# Design review of an antibody Fv against a YPEB domain-containing protein

Target sequence: MKKLIAISCITGLTLTSASAFADNISTEKTTLLVEQGIIMPLETLEEKALAIKPGQITDRDLEQDDGRYEYELDIRQEDGRKWDITLDASSGEAIKIELDD

Starting Fv: VH: EVQLQQSGAELVKPGSSVKISCKTSGDTSTPYDMNWVKQSHGKSLEWIGNILPYSGKARYNQKFKGKATLTVDKSSSTAYIQLNSLTSEDSAVYYCARAVWTPGGGGTWGFDYWGQGTTLTVSS VL: DIVMTQSPASLSASVGDTVTITCRASEFIRIPLTWYQQKQGGSPQLLVYAASNLADAVPSRFSGSGSGTQFSLKINRLQPEDFGTYYCQHYNFDRGAFGGGTKLEIK

Folding the sequences together gives this model.
């Protein structure tokens, strides 16, 4: 309870604490979303991200933000550069591609 | 336009192994996975498994675990199926086919492009 | 282990007829069914995806319907070029299964 409130610095939302803004999606819910055709399989989204920026995925997170599902990926390249990539989980389109270094 | 070109027919002896190739040409910007399908004499289609063309991660129909091994060479845009410990029951036409995961719909739209098929005959 | 039961296994019909092919899943499926046409000597070709959407260049006399466990492919005003074998398929990335096929022969 307190951790959700401390993490939830979203003052513009009127929703309850557990769903006030972008939330982590459980493995069970992810499976259901893929089975329902709402999102692409996460491995397919990872394939797309690696085609954009080759390297090693060091972090991955599926979130729901403002009515859509987003897949956030951190990719470290061999030269040490780190990229933050956000894909629309339903379409596979890149929303954000940022160099984090 | 996407094309999938498979290697030619194979005639092999029981107990041997074979490797069939599937080369992709044309536009591959749309996310997809590569699938392998067995068509036994005249009729039934069986899904063998799929492989992701960049990462090389593969999934298998339980029936084909130990029989089939899927690999890719991403530098040549070529997927492979290796079939081991061949028997006459492995005689079939083998297809590669891609499943496209397209924007706006969620999930697969089916196997939109197929290779021409590779006939495998296992004969003593 | 999902099983797709397709019927009939074979079907003879005349030019101009309307025919219906059915496919039943052994369990409820959420990802929509796909239909393929295979002409003699050729590879299967995508015909209908997401249960009811026609693939490119497929004539409007083809239609698909259904959900859950029961699906149908309908061909209106059958033409000579429509004969061949039709397959339904369930595919969800982790699993795939084809129906046994329906051979459509023109009388």
């Amino acid at each position: 309870m307190k951790k959700l409130i401390a993490i939830s610095c979203i003052t513009g939302l009127t929703l309850t604490s557990a769903s006030a803004f972008a939330d982590n999606i459980s493995t069970e819910k992810t499976t259901l979303l893929v089975e329902q055709g709402i999102i692409m399989p996460l491995e397919t989204l990872e394939e797309k991200a690696l085609a954009i920026k080759p390297g090693q995925i060091t972090d991955r997170d599926l979130e729901q933000d403002d009515g859509r599902y987003e897949y956030e990926l951190d990719i470290r390249q061999e030269d040490g550069r780190k990229w933050d990539i956000t894909l629309d989980a339903s379409s596979g389109e890149a929303i954000k591609i940022e160099l984090d270094d | 336009e996407v094309q999938l070109q498979q290697s030619g027919a194979e005639l092999v002896k029981p107990g041997s192994s074979v490797k069939i190739s599937c080369k992709t040409s044309g536009d591959t910007s749309t996310p997809y996975d590569m699938n392998w399908v067995k068509q036994s004499h005249g009729k039934s289609l069986e899904w063998i498994g799929n492989i992701l063309p960049y990462s090389g991660k593969a999934r298998y129909n339980q029936k084909f675990k130990g029989k089939a091994t899927l690999t890719v060479d991403k530098s040549s845009s070529t997927a492979y199926i290796q079939l081991n410990s061949l028997t006459s029951e492995d005689s079939a036409v083998y297809y590669c086919a891609r499943a496209v995961w397209t924007p706006g719909g969620g999930g697969t739209w089916g196997f939109d492009y197929w290779g021409q098929g590779t006939t495998l005959t296992v004969s003593s | 282990d999902i099983v797709m039961t397709q019927s009939p296994a074979s079907l003879s019909a005349s030019v101009g007829d309307t025919v219906t092919i059915t496919c039943r899943a052994s369990e409820f499926i959420r990802i929509p069914l796909t239909w393929y046409q295979q002409k003699q000597g050729g590879s299967p070709q995508l015909l209908v995806y997401a249960a009811s959407n026609l693939a490119d260049a497929v004539p409007s006399r083809f239609s698909g319907s259904g959900s859950g466990t029961q699906f149908s492919l309908k061909i209106n005003r059958l033409q000579p070029e429509d004969f061949g074998t039709y397959y339904c398929q369930h595919y969800n990335f982790d699993r795939g299964a084809f129906g046994g096929g329906t051979k459509l022969e023109i009388k």

The target was a peptidase propeptide and YPEB domain-containing protein from Gammaproteobacteria. Its site comprised helical V34 to Q36, a loop from G37 to P41, an acidic helix carrying E43, E46 and E47, and a second loop at S90 and S91.

In the starting design, heavy CDR-H2 faced the acidic helix, heavy W101 lay against target M40, P41 and T44, and light CDR-L1 met target E35 and Q36. All structures and outcomes here came from computational prediction, so real binding may differ.

Binder residues are labelled heavy or light and numbered sequentially along each chain. Each variant was made from, and compared with, the best design up to that point, called the parent.

## L to R at heavy position 52

Predicted binding was essentially unchanged with arginine in this CDR-H2 position. Leucine had rested against target E43 and E47, and arginine kept both contacts while adding a salt bridge to E43. However, the pose shifted, separating heavy P103 from target S91 and light F93 from target P41, which may have offset the new charge pair. Leucine stayed.

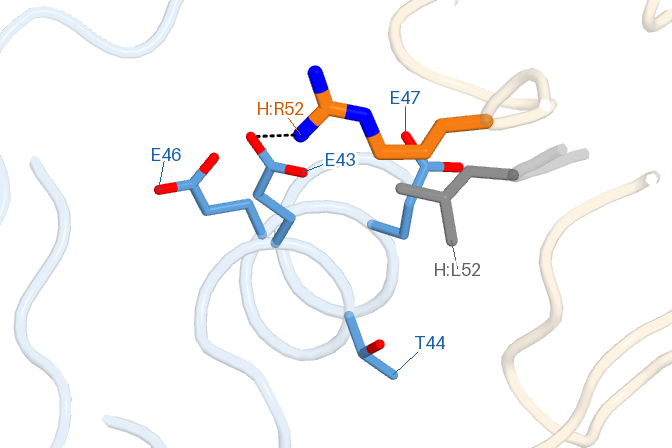
L to R at heavy position 52, with the old side chain in gray, the new one in orange and target E43, T44, E46 and E47 in blue. The close-ups each come from a single predicted structure, whose polar contacts are dashed; the text goes by what most predictions agree on, which may be fewer bonds.

## G to L at heavy position 105

Leucine here left predicted binding about the same and was not kept. The CDR-H3 glycine had only grazed target G37, and the larger side chain found no lasting partner, although heavy G107 gained a backbone hydrogen bond with target G37.

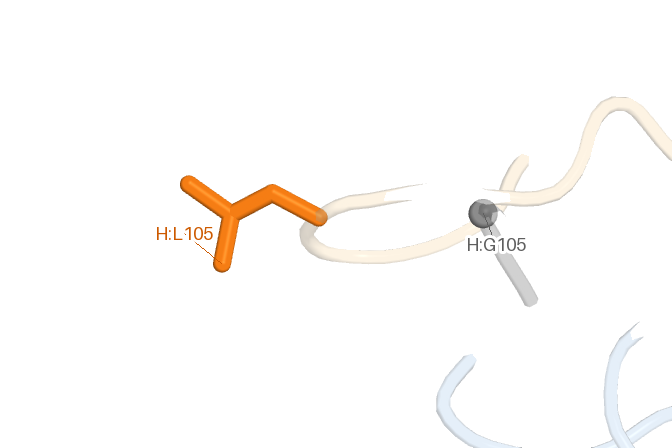
G to L at heavy position 105, with the old binder overlaid on the new pose and no target residue near enough to draw.

## Y to N at heavy position 54 and G to Q at heavy position 106

This pair was expected to hurt, and the parent stood. Heavy Y54 had lain against target E47 and L50, while heavy G106 had skimmed target G37 and I38. The variant could not be placed reliably on the target. Losing the broad aromatic surface was a plausible cost, but neither edit was tested alone.

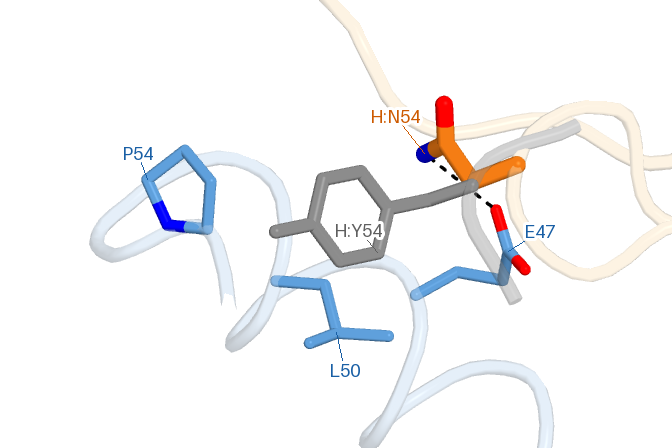
Y to N at heavy position 54, with target E47, L50 and P54.

## G to P at heavy position 105, G to Q at heavy position 106 and F to Y at light position 93

Together these edits improved predicted binding, and all three entered the parent. Heavy Q106 hydrogen-bonded to the backbone of target Q36, a bond the glycine had lacked. Heavy P105 had no stable contact, though proline may have stiffened the glycine-rich loop. Light Y93 kept phenylalanine's contact with target P41 but lost that with E43.

No single edit could be credited. Still, the presence of heavy Q106 here pointed to heavy N54 as the likelier problem in the previous variant.

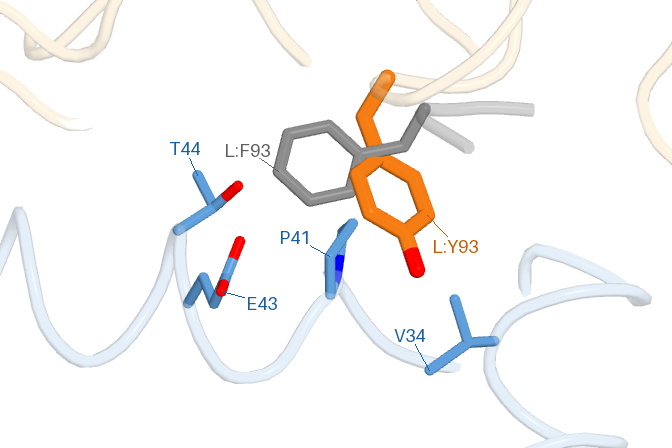
F to Y at light position 93, with target V34, P41, E43 and T44.

## P to L at heavy position 105

Exchanging the new proline for leucine made little difference to predicted binding. Neither residue engaged the target consistently, and the result suggested that proline's rigidity was not essential. The parent kept proline.

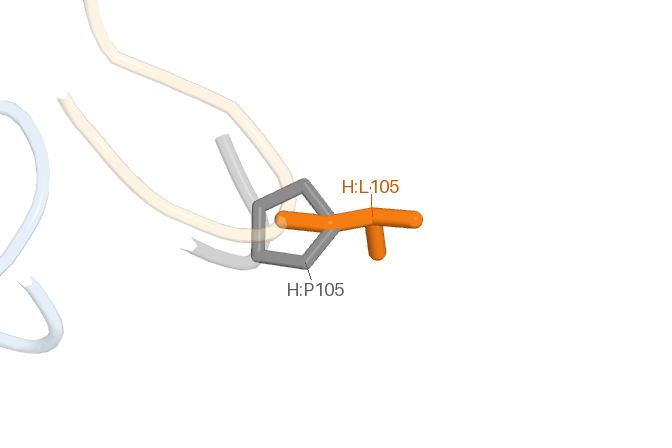
P to L at heavy position 105, with no target residue close enough to show.

## L to N at heavy position 52

Predicted binding was far weaker with asparagine, so leucine remained. No trustworthy pose emerged to show what replaced its contacts with target E43 and E47. Asparagine is similar in size but polar, and probably could not cover the carbon stems of those glutamates as leucine or the long arginine chain had.

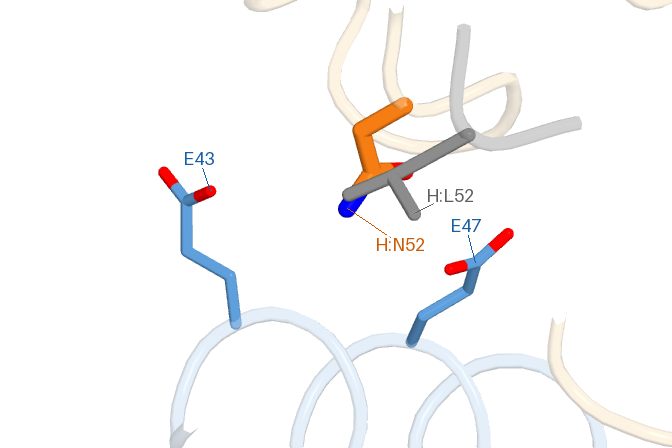
L to N at heavy position 52, with target E43 and E47.

## R to Y at light position 30

Tyrosine in this CDR-L1 position was expected to help and was carried forward. Like arginine, it sat against target E35 and Q36, while light R95 gained a salt bridge to E35. The flat ring may have fitted this helical surface better, or removing one positive charge may have freed the glutamate for another.

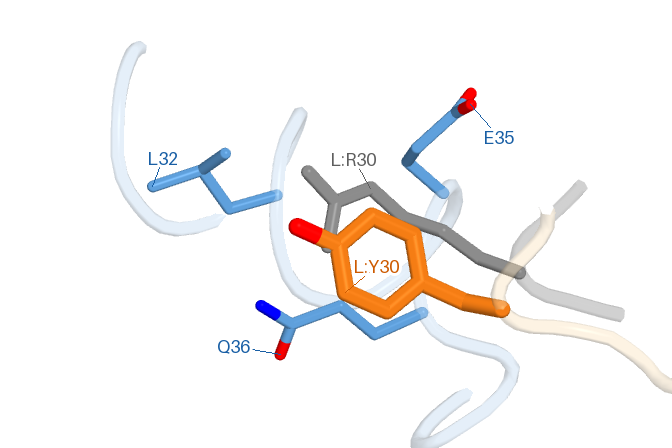
R to Y at light position 30, with target L32, E35 and Q36.

## Y to F at heavy position 54

Removing the hydroxyl left predicted binding about level, and tyrosine stayed. Phenylalanine lost the hydrogen bond to the backbone of target L50, but kept its own backbone bond to target E47. Its ring still covered target E47, L50 and A51 and also reached P54, so the hydroxyl appeared dispensable.

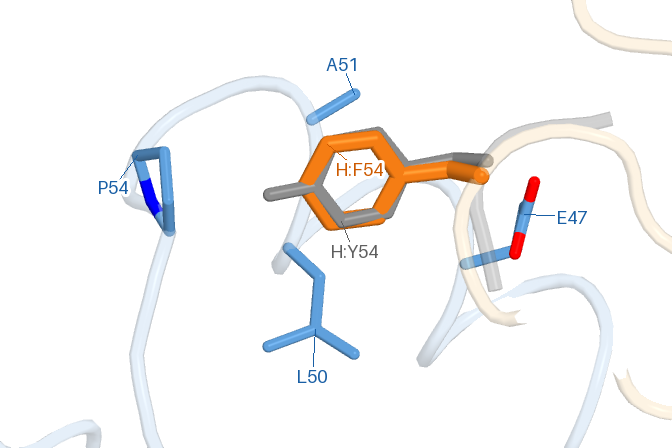
Y to F at heavy position 54, with target E47, L50, A51 and P54.

## P to I at heavy position 31 and R to H at light position 95

With both edits, predicted binding was stronger, and this variant became the parent. Heavy I31 in CDR-H1 leaned on target K48 as proline had. Light H95 in CDR-L3 gave up arginine's salt bridge to target E35 and formed nothing lasting in its place. These contacts did not explain the gain.

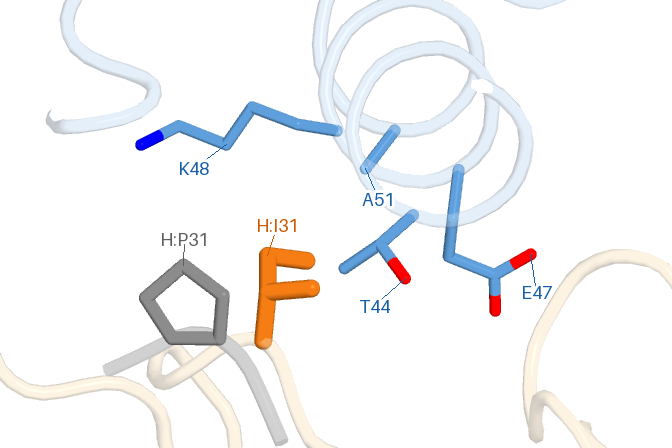
P to I at heavy position 31, with target T44, E47, K48 and A51.

## Y to Q at heavy position 54

Glutamine was expected neither to help nor to hurt and was not adopted. It retained the backbone hydrogen bond and packing with target E47 and traded target L50 for A51, while heavy I31 also reached E47. An aromatic ring was apparently not required here.

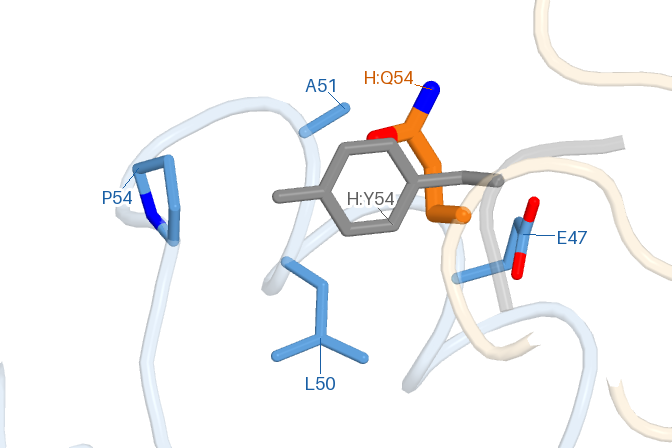
Y to Q at heavy position 54, with target E47, L50, A51 and P54.

## I to P at heavy position 31 and Y to K at heavy position 54

This combination sharply reduced predicted binding and was dropped. Heavy P31 still met target K48, and heavy K54 kept the backbone bond to target E47 while lying along E47, L50 and A51, without forming a salt bridge. Farther away, light N92 and Y93 lost their hold on target V34, though Y93 gained a hydrogen bond to target E43. Those losses may have mattered, but either edit could have been responsible.

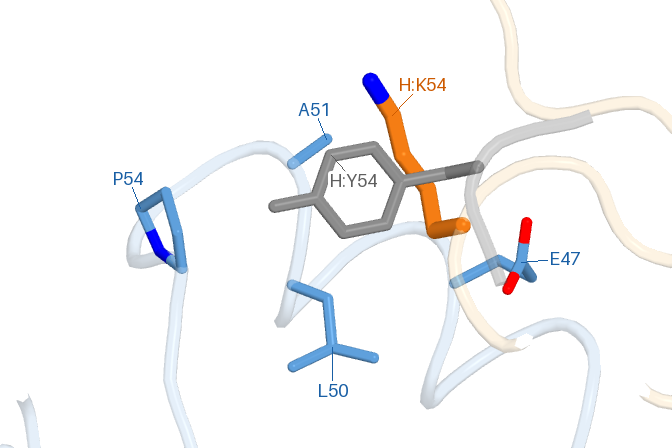
Y to K at heavy position 54, with target E47, L50, A51 and P54.

## L to K at heavy position 52, G to M at heavy position 107 and W to L at heavy position 109

Predicted binding was much weaker after these edits, and none was kept. Heavy K52 preserved the contacts with target E43 and E47. Heavy M107 touched target E35 and G37 but lost glycine's backbone hydrogen bond to G37, and heavy L109 no longer reached target P41.

The pose also moved, taking heavy W101 off target G37, I39 and M40. Disturbed CDR-H3 packing was a likely cause, despite new contacts from heavy P103 and G104, but the edits could not be separated.

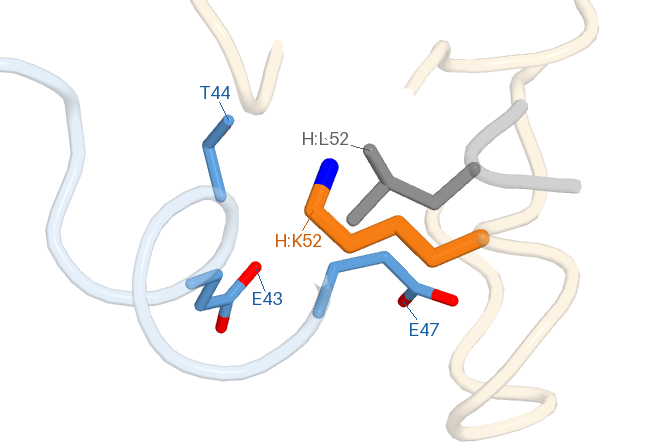
L to K at heavy position 52, with target E43, T44 and E47.

## Y to S at light position 93

The much smaller serine left predicted binding roughly unchanged, so tyrosine remained. Serine held on to target P41 but not V34. New contacts from heavy I31 to target E47 and heavy W109 to target T44 may have compensated.

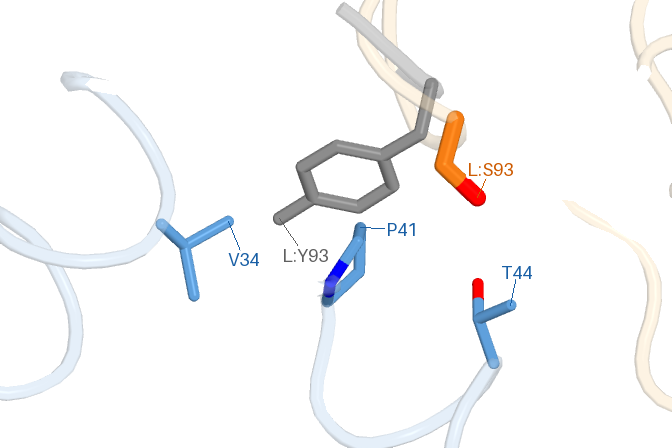
Y to S at light position 93, with target V34, P41 and T44.

## K to N at heavy position 57 and W to L at heavy position 101

These two edits were expected to hurt badly and were discarded. Neutral heavy N57 lost the salt bridge to target E46 and only brushed E43. Heavy W101 had spanned target G37, I39 and M40 and hydrogen-bonded to the backbone of S90. Leucine, smaller and lacking a side-chain donor, reached only target P41. Heavy Q106 also lost its bond to target Q36. The missing charge, the missing ring or both could have caused the drop.

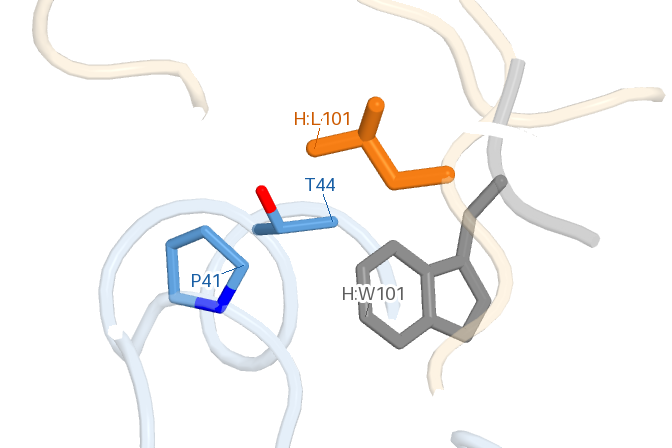
W to L at heavy position 101, with target P41 and T44 and the old binder overlaid on the new pose.

## R to K at heavy position 59

Lysine improved predicted binding and joined the parent. It kept arginine's salt bridge from CDR-H2 to target E43. Nearby, heavy W109 gained contact with target T44, and light Y93 left target V34 to lie against and hydrogen-bond with E43. Lysine's smaller charged tip may have made room for these neighbours.

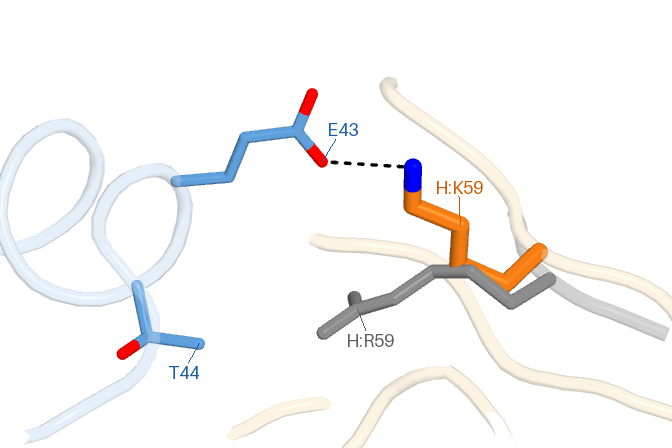
R to K at heavy position 59, with target E43 and T44.

## Y to F at heavy position 54, with heavy K59 present

On this parent, phenylalanine again had no clear effect on predicted binding, and tyrosine was retained. Both rings covered target E47 and A51, and the hydrogen bond to E47 came from the binder's backbone, so it needed no hydroxyl.

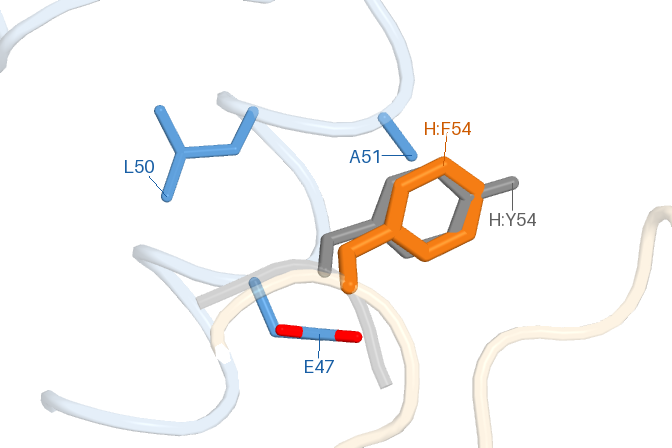
Y to F at heavy position 54, with target E47, L50 and A51.

## Y to Q at light position 93

Predicted binding was reduced with glutamine, and the parent stood. Tyrosine had covered target P41, E43 and T44 and hydrogen-bonded to E43. Glutamine packed only against P41 and bonded to T44 instead, while heavy K57 lost its packing on target E43. Since serine had been tolerated earlier, tyrosine may have mattered more once it engaged that glutamate.

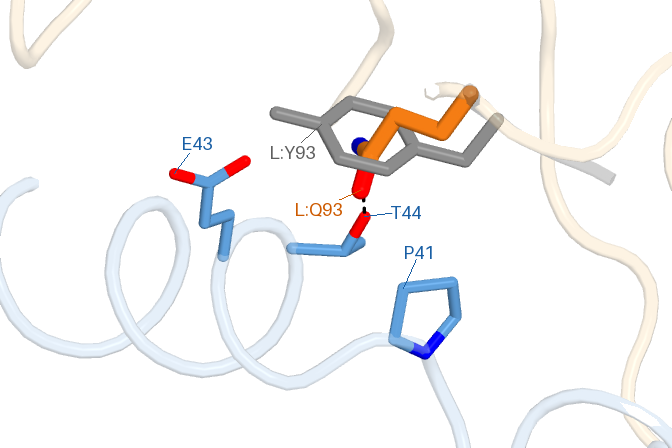
Y to Q at light position 93, with target P41, E43 and T44.

## The final design and what the target favored

The best design was the variant that introduced heavy K59. It also carried heavy I31, P105 and Q106 and light Y30, Y93 and H95. Its predicted binding was far stronger than that of the starting design, and its interface was modelled with confidence.

Final Fv: VH: EVQLQQSGAELVKPGSSVKISCKTSGDTSTIYDMNWVKQSHGKSLEWIGNILPYSGKAKYNQKFKGKATLTVDKSSSTAYIQLNSLTSEDSAVYYCARAVWTPGPQGTWGFDYWGQGTTLTVSS VL: DIVMTQSPASLSASVGDTVTITCRASEFIYIPLTWYQQKQGGSPQLLVYAASNLADAVPSRFSGSGSGTQFSLKINRLQPEDFGTYYCQHYNYDHGAFGGGTKLEIK

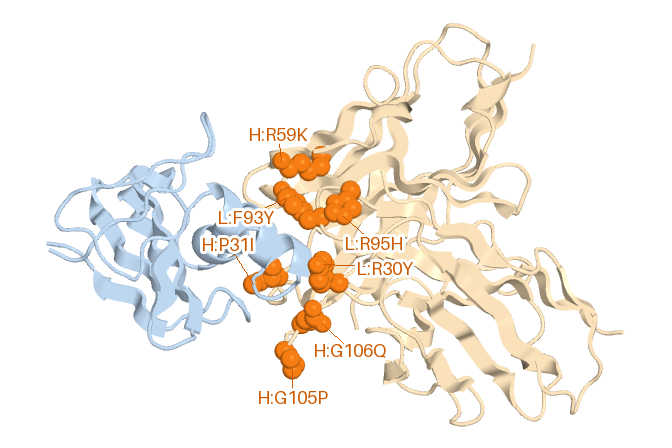
The final complex, with the target in pale blue, the binder in pale orange and side chains that differ from the start as orange spheres.

At the acidic helix, the predictions favored lysines at heavy positions 57 and 59, facing target E43 and E46, beside a side chain with a good hydrocarbon surface, such as leucine, at heavy position 52. The backbone at heavy positions 54 and 55 held target E47, and tyrosine, phenylalanine and glutamine all served at 54.

Around the target's G37 to P41 loop, they favored designs that kept the broad rings of heavy W101 and W109 and the hydrogen bonds of heavy Q106 and G107, although these positions were only edited in combination. Tyrosine suited light position 30, against target E35 and Q36, and light position 93, against target P41 to T44. Heavy position 105 was tolerant.

The predictions argued against asparagine at heavy position 52 and glutamine at light position 93. Less directly, they argued against shrinking either tryptophan or placing asparagine or lysine at heavy position 54. Despite the site's acidity, no variant that added positive charge improved predicted binding.